Researcher: The target is an HNH domain-containing protein from Chloroflexota.

Target sequence: MSRKNELRNQLYERDGTKCHYCGIEEKDFVPIWGEFYGGKKRGPTLEVDRKDNRRGHEIENCVLACAVCNNAKSDRFAYDEFRRSGNVIREIWQQRKAKPSQS

Starting minibinder: MKIEIDLKLSDKEFKKEVDRIIKELEKLAKKHGLEKIFKQYKEIIEKKVEENNRKLAIKYLNRLVKELEEKIKKQ

Here is the predicted structure of the unmutated complex.
Amino acid sequence: MSRKNELRNQLYERDGTKCHYCGIEEKDFVPIWGEFYGGKKRGPTLEVDRKDNRRGHEIENCVLACAVCNNAKSDRFAYDEFRRSGNVIREIWQQRKAKPSQS
Amino acid sequence: MKIEIDLKLSDKEFKKEVDRIIKELEKLAKKHGLEKIFKQYKEIIEKKVEENNRKLAIKYLNRLVKELEEKIKKQ
């Protein structure tokens, strides 16, 4: 339908269903985020993130990111800076998966 | 069980078929106390239909079937 959906679907085909930064799978948003899950408002699916906010929505400038990573990176981090933050977030999700609690 | 849906259907026909299958899976999930898993996947599947991503909608439908069957078998 929309050109936004076409781009998103191309990114899903290119990259799959994991957040580019933290690696969380789409199907895991609810079980990993638990009581912090926002429902349809900011889930249940990945969002399009522009790596360089000064460029357009060319597919090579875009990745799929979960709401947590997309919101945290926003327009205040360079792509390479935020990659490090994504790794820390991944570790937190892995810890929640092994022990389903917030802490 | 494997779900196959004709990708050549119109958008209305595709959504109607997905909705029919979701209703069948809801009945199965309720029968076995698995509503939480069903609800999780229903939201994703409906969003993929909205995004016009038919292949992922079908993939998630089949994932839901597999998870329901596995948990029912353990009961």

All structures and binding effects here come from computation, not measurement.

What does the binder mutation K48F do?

Modeller: K48, in helix 2, hydrogen-bonds to target Y12 and forms a salt bridge with target E26. With phenylalanine, predicted affinity decreases, so the starting design remains the parent. The ring rests against target Y12 and T45, which probably cannot repay the lost polar bonds.

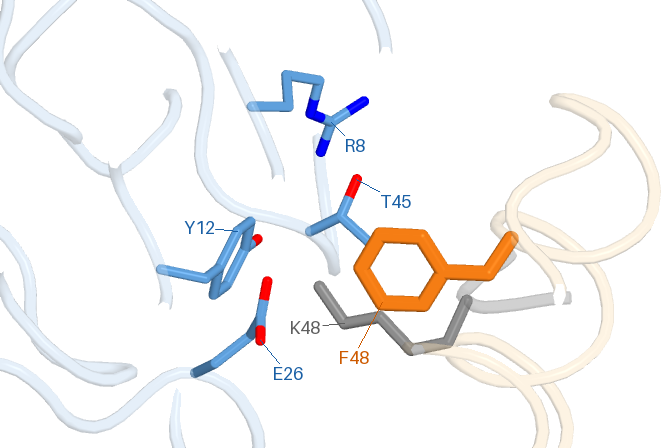
K48F with target R8, Y12, E26 and T45 (old side chain gray, new orange, target residues blue). The close-ups each come from a single predicted structure, whose polar contacts are dashed; the text goes by what most predictions agree on, which may be fewer bonds.

Researcher: What about Y41D/E51L/L56M?

Modeller: Y41 grazes target K27, E51 bonds with target R8, N9 and T45, and L56 in helix 3 lies against target Y12 and T17. This mutant is far less likely to bind, by the model. It cannot be placed reliably, so contacts cannot explain why.

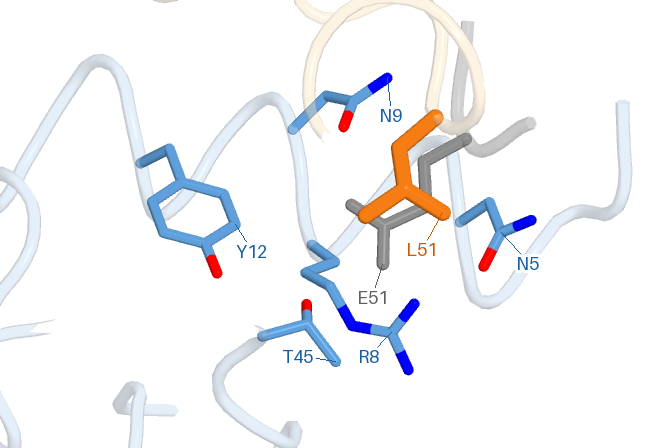
E51L with target R8, N9 and T45.

Researcher: And Q40H?

Modeller: Q40, in helix 2, hydrogen-bonds to the target's K27 backbone and touches its V30 and P31. Predicted affinity increases, and this becomes the parent. Histidine bonds to the backbones of target E26 and K27 and leans on K27 and V30. A ring that both packs and hydrogen-bonds may suit this patch.

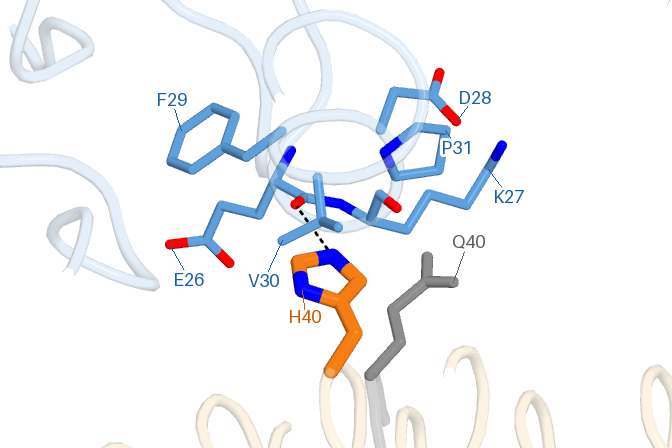
Q40H with target E26, K27, V30 and P31.

Researcher: What does E51D change?

Modeller: E51 pairs with target R8, touches target N5 and has a backbone hydrogen bond with target N9. Predicted affinity holds about level, and the parent stays. Aspartate keeps those interactions, so the shorter acid apparently reaches far enough.

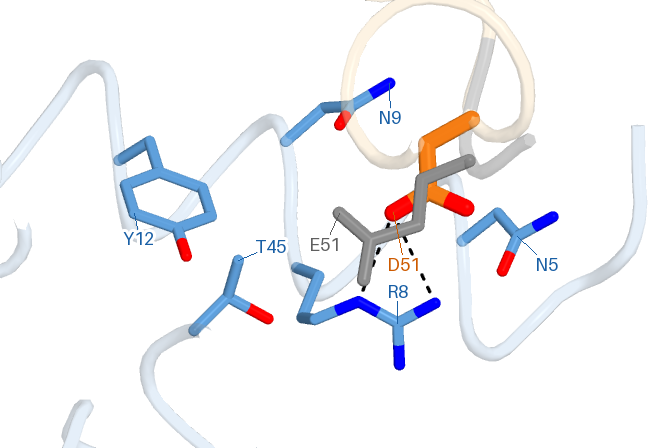
E51D with target N5, R8 and N9.

Researcher: How does E24K/K47R fare?

Modeller: E24, in helix 1, has no lasting target contact, while K47 in helix 2 touches target T45. Predicted binding is essentially unchanged, and neither mutation is kept. K24 finds no steady partner either, and arginine seems simply to take over the lysine's contact.

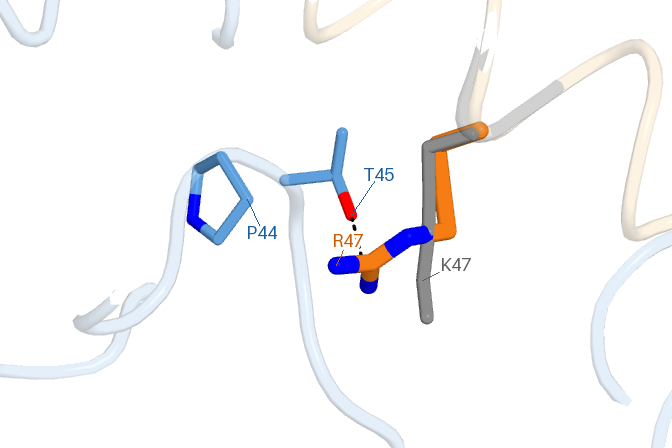
K47R with target P44 and T45.

Researcher: And K2R/E51D/N52Q?

Modeller: Of the binder's loop residues, K2 has no steady partner and N52 touches target M1; E51 pairs with target R8. The combination is predicted to boost binding and becomes the parent. D51 and Q52 keep those partners, while binder K55 gains a salt bridge to target E13, which may help. E51D alone is neutral, and no single mutation can take the credit.

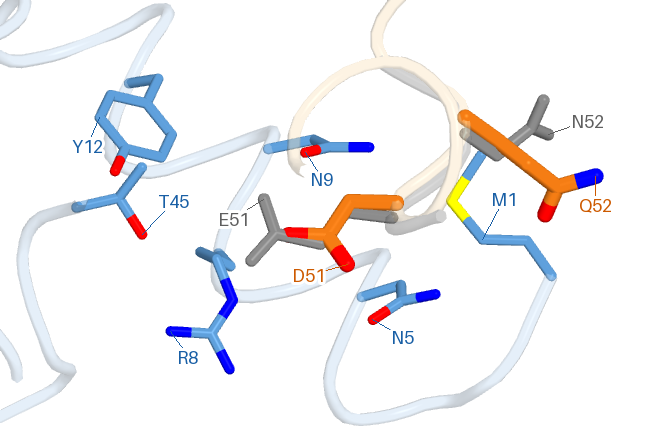
E51D/N52Q with target M1, N5, R8 and N9.

Researcher: What happens with K47H/L56V?

Modeller: K47 touches target T45, near the like-charged target R8, and L56 covers target Y12 and T17. Predicted affinity decreases sharply, leaving no dependable bound arrangement. The shorter side chains might fall short of their partners, but their effects cannot be separated.

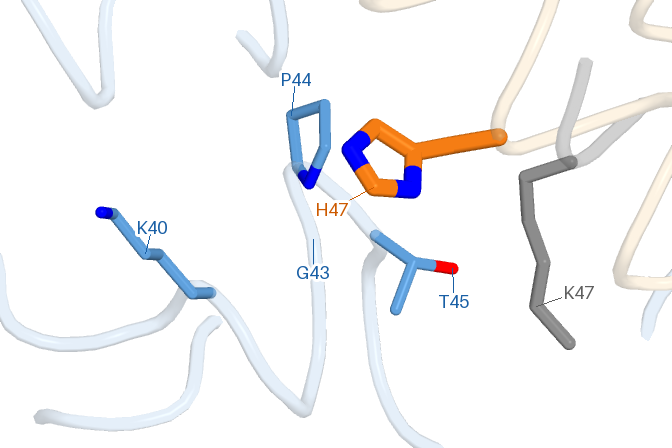
K47H with target P44 and T45.

Researcher: And H40N/K48A?

Modeller: H40 bonds to the target's E26 backbone and touches its K27, V30 and P44, while K48 links target Y12 and E26. By the model, this mutant is much less likely to bind. Its placement is uncertain, though alanine cannot supply the lysine's polar bonds, a plausible part of the cost.

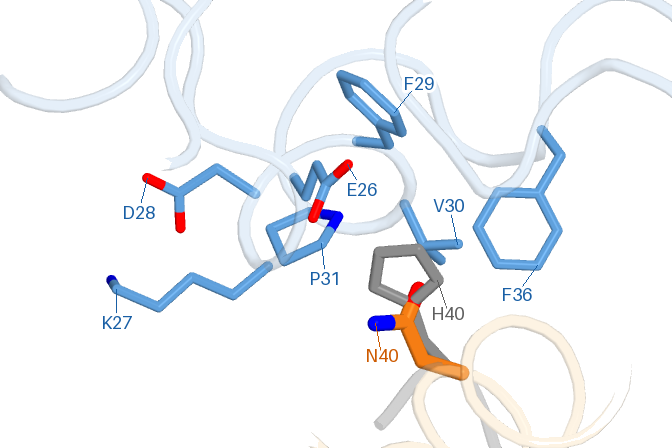
H40N with target E26, K27 and V30.

Researcher: What about K47R/E50G/N53Q?

Modeller: K47 meets target T45, E50 only brushes target N5, and loop residue N53 hydrogen-bonds to target N9. These mutations are predicted to diminish binding greatly. R47 touches target P44 and T45, while Q53 moves to target Y12, and both it and binder D51 lose their bonds to N9. That loss may matter, and glycine may also loosen helix 2.

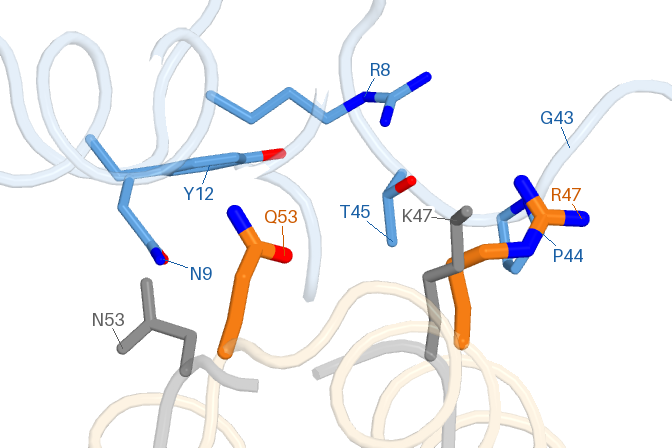
K47R/N53Q with target N9, Y12, P44 and T45.

Researcher: And K47R alone?

Modeller: Replacing that lysine beside target T45 leaves predicted affinity about the same, so the parent stands. Arginine still touches T45, with target R42 now its like-charged neighbor instead of R8. This points to E50G, N53Q or the combination as the previous mutant's problem.

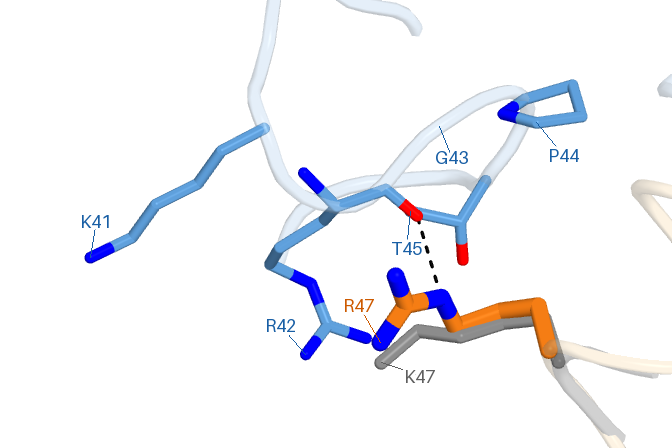
K47R with target R42, P44 and T45.

Researcher: What does I44L/K48R do?

Modeller: I44, in helix 2, sits against target E26 and T45, and K48 bonds to target Y12 and E26. Predicted affinity decreases. Both replacements keep those partners, but R48 lies near the positive target R8, and binder K55 loses its salt bridge to target E13. Repulsion may contribute, although leucine's different shape could too.

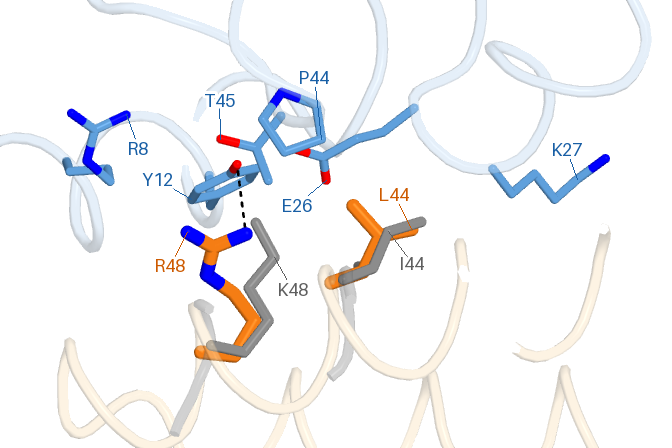
I44L/K48R with target R8, Y12, E26 and T45.

Researcher: And E43I/K48P?

Modeller: E43, in helix 2, touches target P44, and K48 holds target Y12 and E26. The model makes this mutant far less likely to bind. I43 still meets P44, but P48 makes no lasting contact, and binder L56 leaves target T17. Proline is the likelier cause, since it removes the lysine's bonds and tends to disrupt helices.

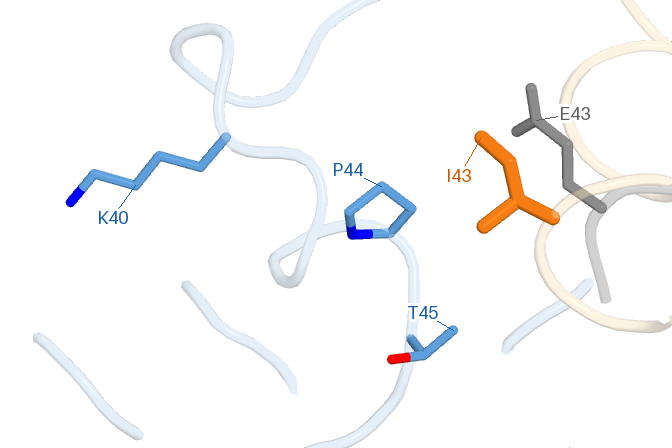
E43I with target K40, P44 and T45.

Researcher: How about D51T?

Modeller: D51 has a salt bridge to target R8 and a backbone hydrogen bond with target N9. Predicted binding hardly moves, and the parent keeps aspartate. Threonine loses the bridge, retains the backbone bond and touches target N5, suggesting that the charge here is dispensable.

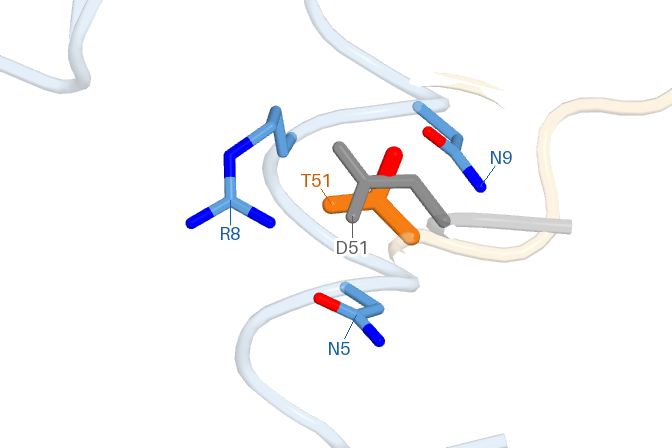
D51T with target N5, R8 and N9.

Researcher: And E43P/L56I/R63M?

Modeller: E43 contacts target P44, L56 contacts target Y12 and T17, and R63 in helix 3 lies against target K27. There is a large decrease in predicted affinity. P43 and M63 have no steady partners, and I56 keeps only Y12. A proline in helix 2 and thinner packing could both be responsible.

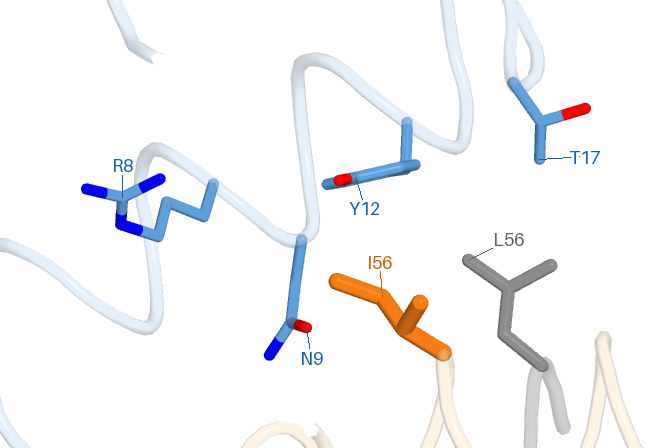
L56I with target Y12 and T17.

Researcher: What comes of H40L/Y41D/D51Y?

Modeller: H40 bonds to the target's E26 backbone, Y41 rests on target K27, and D51 pairs with target R8. The set is predicted to diminish binding severely, and no trustworthy complex emerges. Leucine's side chain cannot hydrogen-bond as histidine's does, but the cause remains unresolved.

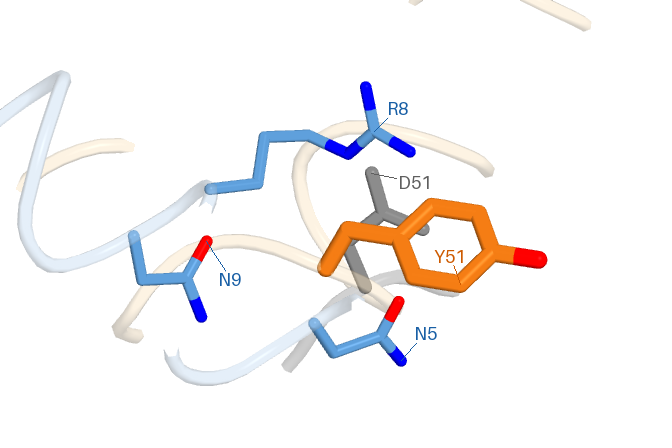
D51Y laid onto the parent's pose, with target N5, R8 and N9.

Researcher: And E43I/R63D?

Modeller: E43 touches target P44, and R63 sits against target K27. Predicted affinity increases, making this the parent. I43 spans target V30 and P44, while D63 has no steady contact. Isoleucine probably suits that nonpolar patch, and removing a positive charge beside K27 may ease repulsion, but neither effect is isolated.

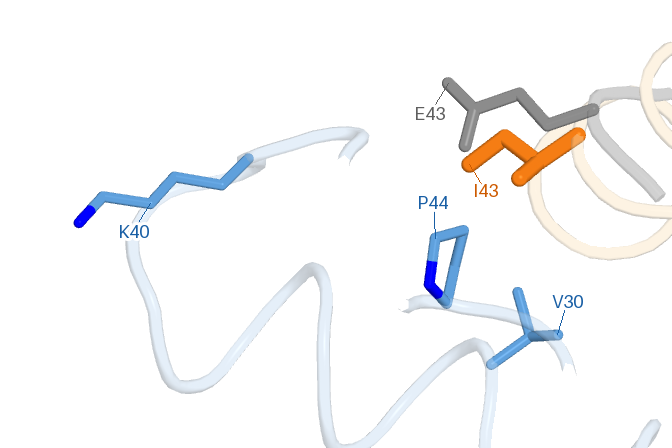
E43I with target V30, K40 and P44.

Researcher: What about K47I/E50W/E67Y?

Modeller: K47 touches target T45, while E50 and E67 only skim target N5 and K27, respectively. This mutant is much less likely to bind, by the model, and is not kept. Its position on the target is too uncertain for contacts to explain the result.

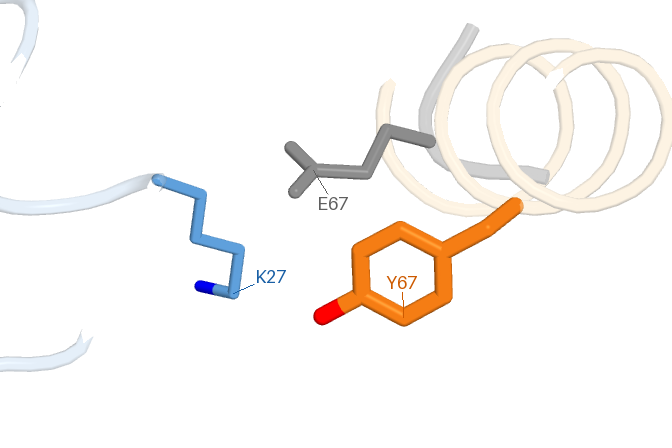
E67Y laid onto the parent's pose, with target K27.

Researcher: Which design is best overall?

Modeller: The one carrying K2R/Q40H/E43I/E51D/N52Q/R63D. Its predicted affinity is far above the starting design's, and its interface is modelled with confidence.

Final sequence: MRIEIDLKLSDKEFKKEVDRIIKELEKLAKKHGLEKIFKHYKIIIEKKVEDQNRKLAIKYLNDLVKELEEKIKKQ

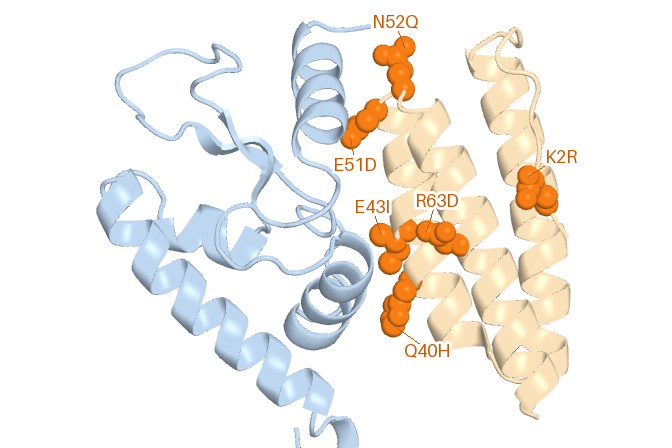
The final complex, with the target pale blue, the binder pale orange and the mutated side chains as orange spheres.

Researcher: What does this target want from a binder?

Modeller: The predictions favor an interface built on helix 2 and the following loop. They prefer lysine at binder position 48, linking target Y12 and E26: every mutant replacing it fares worse, though only K48F tests it alone. Histidine is favored at 40, where in the final complex it touches target P31 and hydrogen-bonds to target E35. Binder I43 and I44 give nonpolar cover to target V30, with I43 also reaching target P44.

Binder position 47 accepts lysine or arginine against target T45, and 51 accepts glutamate, aspartate or threonine, each keeping the backbone bond with target N9. In the loop, polar Q52 and N53 bond to target N5 and N9. From helix 3, L56 covers target Y12 and T17, and Y60 hydrogen-bonds to target E26.

On evidence from combined mutations only, the predictions argue against proline or glycine in helix 2, aspartate at 41, replacing binder N53 or L56, and possibly a positive charge at 63 beside target K27.